# Editing a nanobody against a Bacillales post-transcriptional regulator

The target was a post-transcriptional regulator from Bacillales, possibly a single domain of it. All structures and binding effects described here were computed, and none was measured.

Target sequence: METDDRPMTEEEWVATIEYLCNSKAEEFHLFGYEHVSGEEIWLCVSEKYGKTGQPAKHQVVNDILSLKVTKFMNFMTLSAFKGTHF

Starting nanobody: QVQLVETGGGLVQPGGSLRLSCAASGFPLWIKSMGWARQVPGKGLEWVSRISPFGRIYYQDSVKGRFTISRDNAKSTVYLQMNSLKPEDTAVYYCAKIIKIGGRESVLWGQGTQVTVSS

Structure prediction before any mutation:
Amino acid sequence: METDDRPMTEEEWVATIEYLCNSKAEEFHLFGYEHVSGEEIWLCVSEKYGKTGQPAKHQVVNDILSLKVTKFMNFMTLSAFKGTHF
Amino acid sequence: QVQLVETGGGLVQPGGSLRLSCAASGFPLWIKSMGWARQVPGKGLEWVSRISPFGRIYYQDSVKGRFTISRDNAKSTVYLQMNSLKPEDTAVYYCAKIIKIGGRESVLWGQGTQVTVSS
Repeated sequence: METDDRPMTEEEWVATIEYLCNSKAEEFHLFGYEHVSGEEIWLCVSEKYGKTGQPAKHQVVNDILSLKVTKFMNFMTLSAFKGTHF
Repeated sequence: QVQLVETGGGLVQPGGSLRLSCAASGFPLWIKSMGWARQVPGKGLEWVSRISPFGRIYYQDSVKGRFTISRDNAKSTVYLQMNSLKPEDTAVYYCAKIIKIGGRESVLWGQGTQVTVSS
């Protein structure tokens, strides 16, 4: 019978990004940042992609997994300082 | 410079269909939440539909089943397919880029496109 080794669909890829971003947000909740959302994680990680274009999928995964709370908090601070315009 | 430009509005009879397009420039479409709002005469501005970066979709109850939001990231375009149009759908429709950070929303609006549903 067919196995599930086909290329990942765009929908499956987007769901993977959502899962990873939500998981990272939960990690930050453990550090006391209880109101962080997966979408805010995504906004932080993807900020540079607006200038450089989307990297390979493995690089996006790495960017999410490696995000440090200090980098995220710098992002939140700069966003508040600039009035949340990107 | 970030811009949103809507097209596809017009005059249509009740029961008809229109497809609105929103051409986005200055940002990769897949990074942000996008949506459609409408200014109904006498009612102010109301959300019609939204799509998150993760593909989560919201529809206002009155349009659910009749309207479909979609995006084409390669063309940097968001669409609103409007079927079974009713006179109550008459409005100026605005494309929106939506950023929600820390419980606050910041919205960039397009120019708007008129949709008129009338016999």

Residues are numbered sequentially along each chain, without an antibody numbering scheme.

The starting design laid all three binding loops on a mostly helical surface. In CDR1, Pro28, Trp30, Ile31 and Lys32 covered target Trp42, Leu43, Ser46, Tyr49 and Gly50. In CDR2, Pro53 touched target Trp42, Phe54 sat among target Ile17, Glu18, Cys21, Gly38, Glu39 and Trp42, and Arg56 formed a salt bridge with target Glu18. In CDR3, Ile101 met target Leu43, Met76, Ser79 and Phe86, Lys97 and Ile99 also reached that phenylalanine, and the Gly102 backbone hydrogen-bonded to target Glu40.

## 1. Pro53Thr

Binder Pro53 rested on target Trp42. With threonine there, predicted association was favored over the starting design, and this variant became the current lead.

Thr53 touched target Glu39 as well as Trp42. CDR1 also shifted, bringing Phe27 onto target Gly50 and Lys51 while shedding other contacts, so the benefit may not have been purely local.

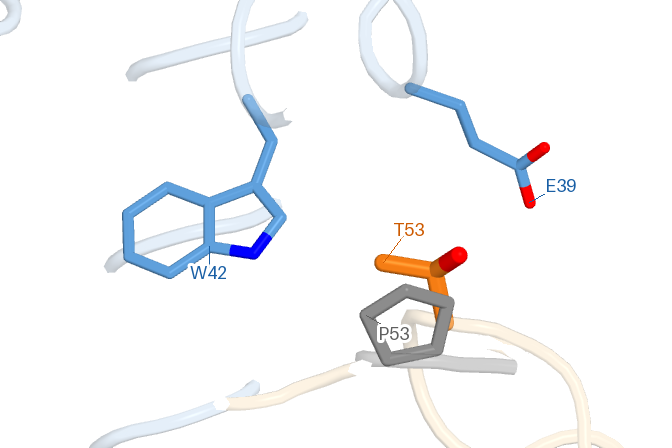
Pro53Thr beside target Glu39 and Trp42, with the old side chain gray, the new one orange and target residues blue. In every panel, a dashed line is a polar contact in that particular model; the text counts only contacts that most of the models share.

## 2. Trp30Phe + Lys32Tyr + Ser106Asn

In the current lead, Trp30 touched target Tyr49, Gly53 and Gln54, while Lys32 and Ser106 had no lasting partners. The change seemed to help predicted binding and was carried forward.

Phe30 met target Trp42, Tyr49 and Gln54, Tyr32 lay against target Leu43, and Asn106 hydrogen-bonded to target Thr84. Engaging two idle positions plausibly helped, though no edit was tested alone.

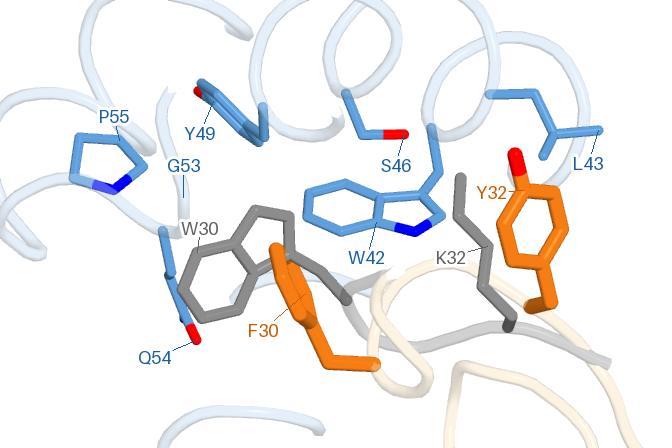
Trp30Phe and Lys32Tyr near target Trp42, Leu43, Tyr49 and Gln54.

## 3. Pro28Leu + Ile101Leu

Binder Pro28 touched target Gly50, and Ile101 lay among target Leu43, Phe75, Met76, Ser79 and Phe86. The variant was a better predicted binder than the current lead and replaced it.

Leu28 reached target Tyr49 and Gly53, while Leu101 traded target Ser79 for Glu40. Either leucine may have fitted its nonpolar neighbors more comfortably.

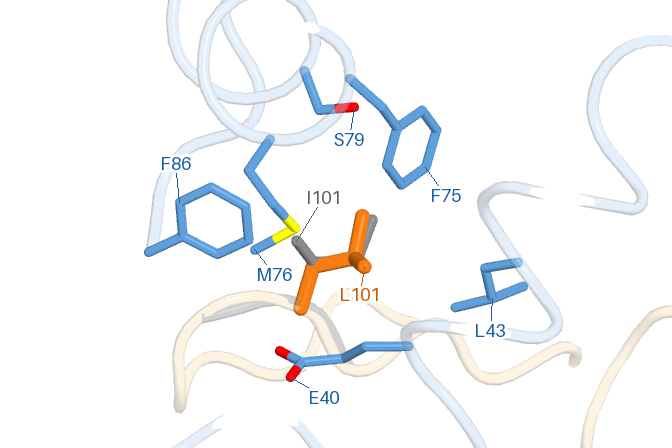
Ile101Leu among target Glu40, Leu43, Phe75, Met76, Ser79 and Phe86.

## 4. Tyr32Phe + Phe54Tyr + Lys100His + Gly102Ser

Binder Tyr32 touched target Leu43, Phe54 occupied the site around target Ile17 and Cys21, Lys100 grazed target Glu40 and Leu43, and Gly102 bonded to that glutamate. Predicted association was strongly disfavored relative to the current lead.

No reliable pose emerged. A hydroxyl may fit poorly at position 54, but the other edits could equally have been responsible.

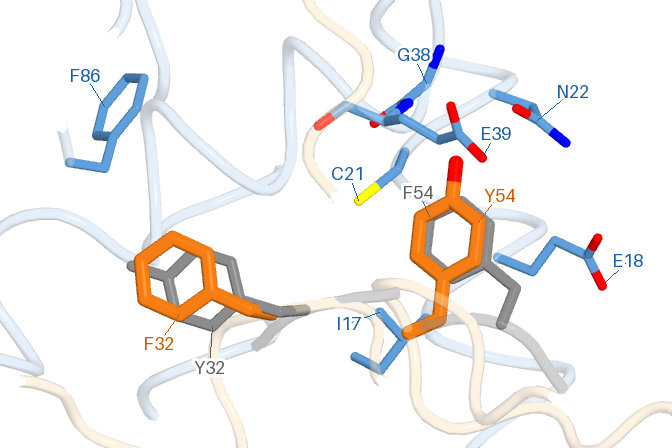
Phe54Tyr and Tyr32Phe with target Ile17, Glu18, Cys21, Glu39 and Phe86.

## 5. Ile31Gln + Gly102Arg

Binder Ile31 leaned on target Ser46 and made a backbone hydrogen bond to target Trp42, as Gly102 did to target Glu40. The change seemed to hurt predicted binding badly.

Gln31 bonded to the backbone of target Ser46. Arg102 kept the Glu40 bond and reached target Met76 and Ala80. These contacts did not explain the loss, though withdrawing polar groups from water may have been costly.

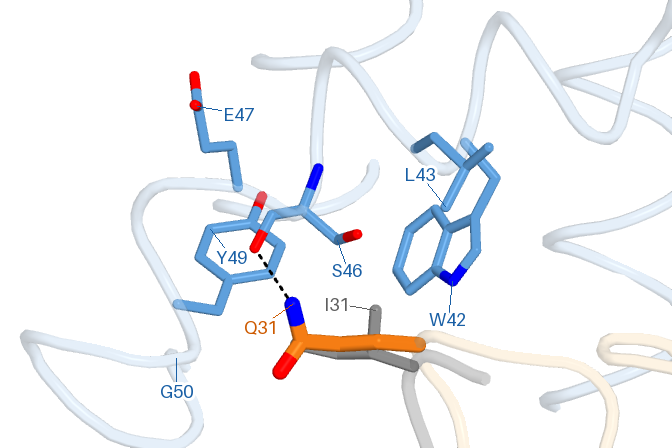
Ile31Gln near target Trp42, Ser46 and Tyr49.

## 6. Ser52Asn

Binder Ser52 only brushed target Glu39. The variant was a worse predicted binder than the current lead.

Asn52 held no consistent contact, suggesting that the larger amide found no partner in this version of the loop.

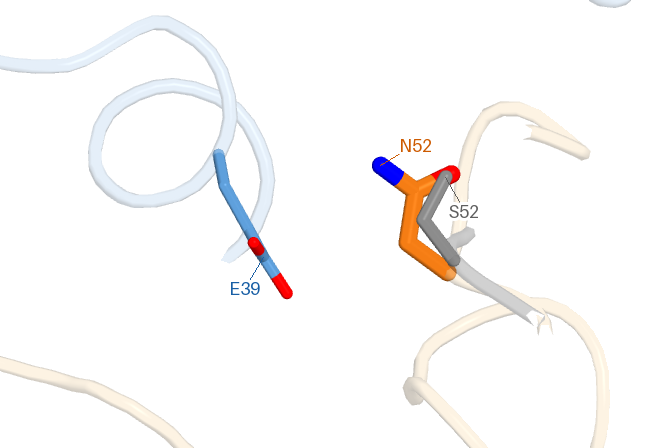
Ser52Asn beside target Glu39.

## 7. Phe30Trp + Ile31Gly + Ile99Thr + Arg104Leu

Binder Phe30 touched target Trp42, Gln54 and Pro55, and Ile31 met target Trp42 and Ser46. Ile99 skimmed target Leu43, and Arg104 was unengaged. Computed association fell far below that of the current lead.

The nanobody could not be placed with confidence. Glycine may have removed packing and loosened CDR1, but its effect was not isolated.

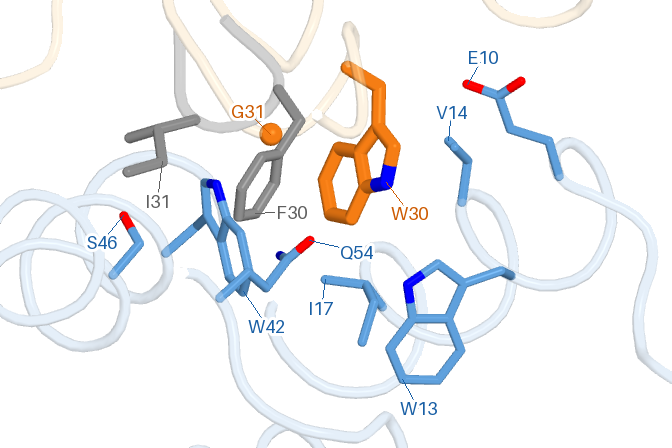
Phe30Trp and Ile31Gly with target Val14, Trp42, Ser46 and Gln54.

## 8. Ile31Glu

This edit altered only binder Ile31, the neighbor of target Trp42 and Ser46. It seemed to hurt predicted binding severely.

There was no dependable pose. Replacing a hydrophobic side chain with a carboxylate probably sacrificed packing and brought negative charge to an already acidic surface.

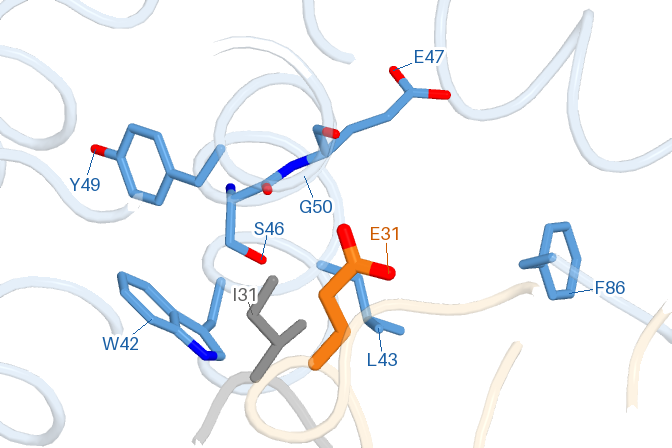
Ile31Glu with target Trp42, Ser46, Glu47 and Tyr49.

## 9. Thr53Leu + Phe54Ser + Arg104Phe + Asn106Tyr

Binder Thr53 hydrogen-bonded to target Trp42, which Phe54 also touched from its site between helices. Arg104 had no regular partner, and Asn106 lay on target Thr84. The variant was a far worse predicted binder than the current lead.

Its placement was uncertain. Serine could hardly fill the space left by the phenyl ring, one plausible cause among several.

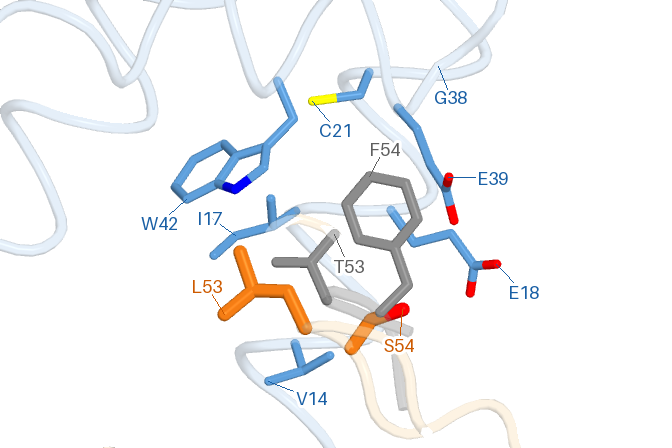
Phe54Ser and Thr53Leu, overlaid on the earlier design's pose, near target Ile17, Cys21 and Trp42.

## 10. Tyr32Ile + Phe54Lys

Binder Tyr32 covered target Leu43, while Phe54 bridged the target helices bearing Ile17 and Trp42. Modelled association was heavily disfavored relative to the current lead.

No trustworthy complex resulted. Lysine may have put a charge into a partly hydrophobic site, although the loss of the Tyr32 ring could also have mattered.

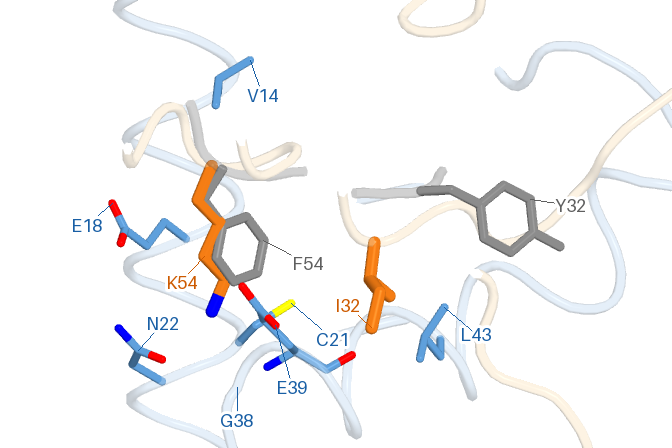
Phe54Lys and Tyr32Ile, overlaid on the earlier design's pose, near target Glu18, Cys21, Glu39 and Leu43.

## 11. Ser52Asn + Thr53Pro + Gly55Asn + Lys100Glu

Binder Thr53 bonded to target Trp42. The others made glancing contacts: Ser52 with target Glu39, Gly55 with target Val14, and Lys100 with target Glu40 and Leu43. The combination seemed to help predicted binding and became the current lead.

Asn52 hydrogen-bonded to target Glu39, Pro53 lay against target Glu39 and Trp42, and Asn55 settled on target Val14. Glu100 sat near target Glu39, a potentially repulsive pairing. Since Asn52 and Pro53 had each lost an earlier single-edit comparison, their value probably depended on the accompanying edits, or those edits outweighed them.

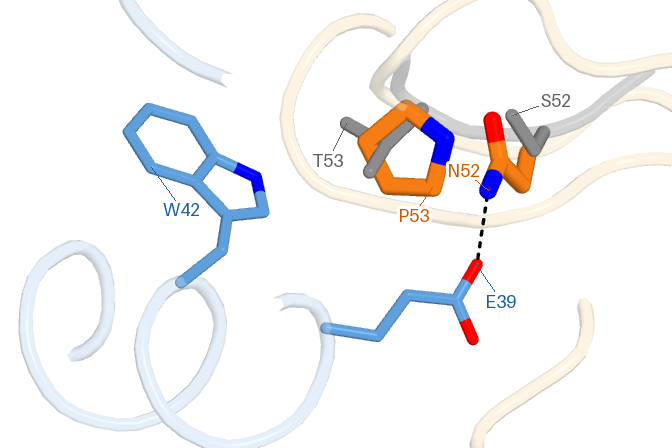
Thr53Pro and Ser52Asn beside target Glu39 and Trp42.

## 12. Ile31Tyr + Pro53Trp + Arg56His + Leu101Trp

Binder Ile31 and Pro53 both contacted target Trp42, Arg56 paired with target Glu18, and Leu101 occupied the patch around target Phe75. The variant was a much poorer predicted binder than the current lead.

No pose was convincing. Three bulky aromatics may have crowded the interface, and histidine would probably not sustain the salt bridge.

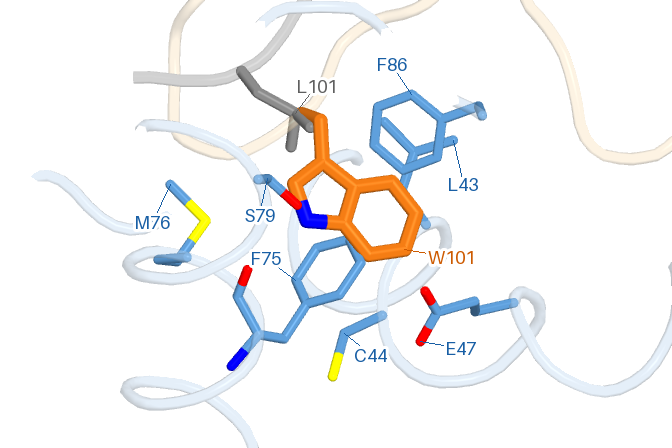
Leu101Trp, overlaid on the earlier design's pose, among target Leu43, Phe75, Met76 and Phe86.

## 13. Leu28His + Arg56Tyr

Binder Leu28 rested on target Tyr49, and Arg56 offset the charge of target Glu18. Predicted association was sharply disfavored relative to the current lead.

His28 touched target Gly50 and Gly53 instead, and Tyr56 found no stable partner. The lost salt bridge, the lost leucine packing, or both probably caused the drop.

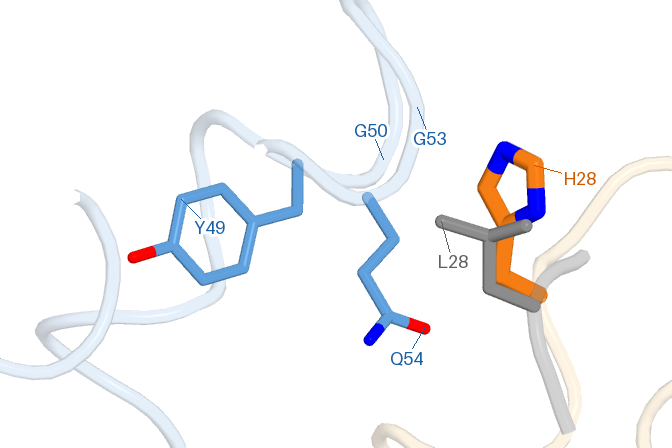
Leu28His near target Tyr49, Gly50, Gly53 and Gln54.

## 14. Leu28Val + Ile31Leu + Phe54Tyr + Ile99Val

Binder Leu28 touched target Tyr49, Ile31 met target Trp42 and Ser46, Phe54 sat beside target Cys21, and Ile99 lay on target Phe86. The change seemed to hurt computed binding greatly.

Without a reliable pose, the cause stayed unclear. Phe54Tyr was shared with variant 4, which made it a suspect, but three reshaped aliphatic side chains could also have spoiled the fit.

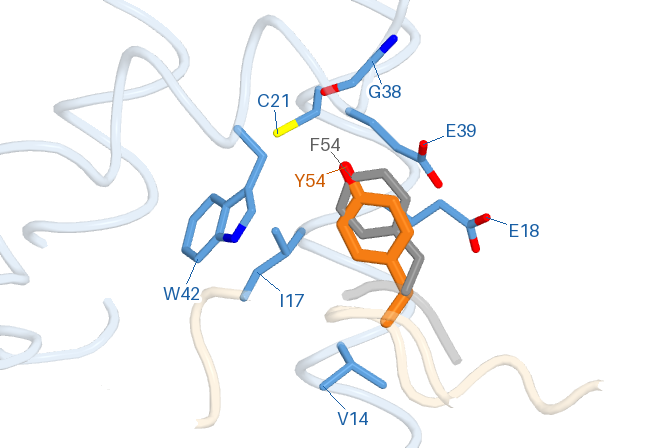
Phe54Tyr among target Ile17, Glu18, Cys21, Glu39 and Trp42.

## 15. Phe30Trp + Ile57Thr + Leu101Ile + Asn106Ser

Binder Phe30 touched target Trp42 and Gln54, and Ile57 was unengaged. Leu101 met target Glu40, Leu43, Phe75, Met76 and Phe86, while Asn106 bonded to target Thr84. The variant was a worse predicted binder than the current lead.

Trp30 added target Tyr49, Pro55 and a hydrogen bond to Gln54, and binder Asn73 bonded to target Glu10. However, Ile101 exchanged target Glu40 and Phe86 for Ser79, and Ser106 released target Thr84. The CDR3 losses may have outweighed the gains.

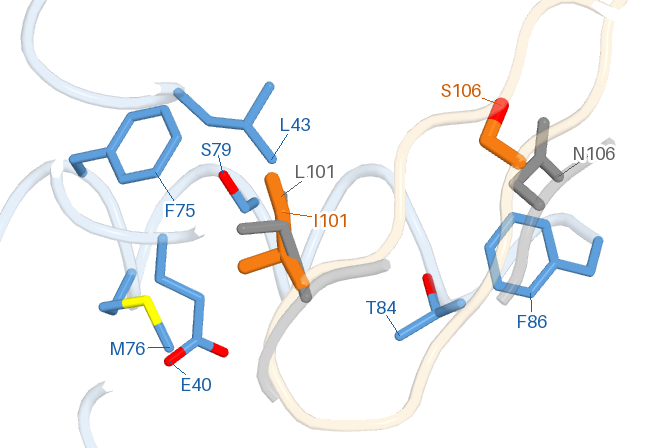
Leu101Ile and Asn106Ser with target Glu40, Phe75, Thr84 and Phe86.

## 16. Leu101Asp + Asn106Tyr

Binder Leu101 covered the hydrophobic patch around target Phe75, and Asn106 bonded to target Thr84. Modelled association was far less favorable than for the current lead.

Asp101 merely grazed target Ser79 and Thr84, while Tyr106 touched target Thr84 and His85 without the hydrogen bond. Binder Tyr32 and Gly102 also lost their contacts. A carboxylate probably suited the patch poorly, though the tyrosine may have contributed.

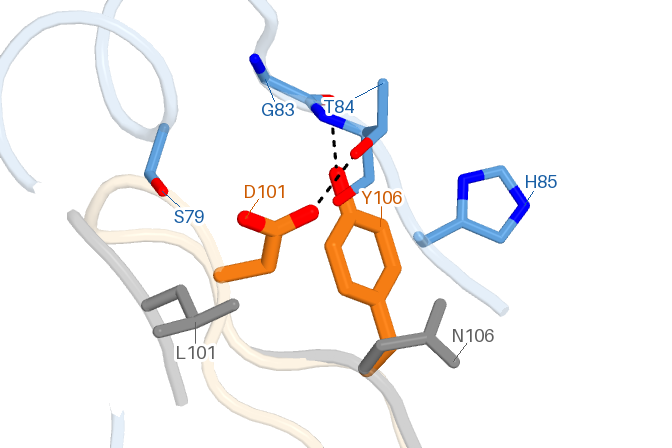
Leu101Asp and Asn106Tyr near target Ser79, Thr84 and His85, with the earlier binder overlaid on the new pose.

## What this target wants from a binder

Variant 11 was the best design, with a confidently modelled interface and far better predicted binding than the start. It carried Pro28Leu + Trp30Phe + Lys32Tyr + Ser52Asn + Gly55Asn + Lys100Glu + Ile101Leu + Ser106Asn, with position 53 back at proline.

Final nanobody: QVQLVETGGGLVQPGGSLRLSCAASGFLLFIYSMGWARQVPGKGLEWVSRINPFNRIYYQDSVKGRFTISRDNAKSTVYLQMNSLKPEDTAVYYCAKIIELGGRENVLWGQGTQVTVSS

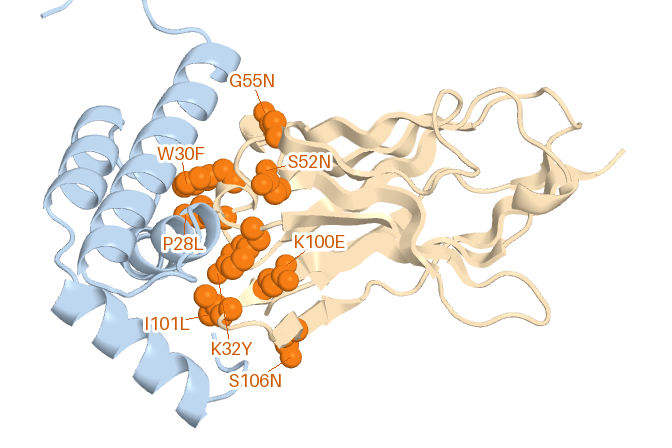
The final complex, with the target pale blue, the binder pale orange and side chains that differ from the start as orange spheres.

The predictions favored well-fitted hydrophobic side chains on all three loops: Ile31 against target Ser46, Phe54 between target Ile17, Cys21 and Trp42, and Leu101 among target Leu43, Phe75, Met76 and Phe86. Binder Leu28, Phe30 and Tyr32 extended this packing over target Tyr49, Trp42 and Leu43.

The favored polar contacts joined Arg56 to target Glu18, the Gly102 backbone to target Glu40, and Asn106 to target Thr84. Binder Asn52 reached target Glu39 only alongside other edits.

The predictions argued against charge at binder positions 31, 54 and 101, and against replacing Ile31, Phe54 or Arg56 with any residue tried. Among these edits only Ile31Glu was tested alone, so the other cautions rest on combinations.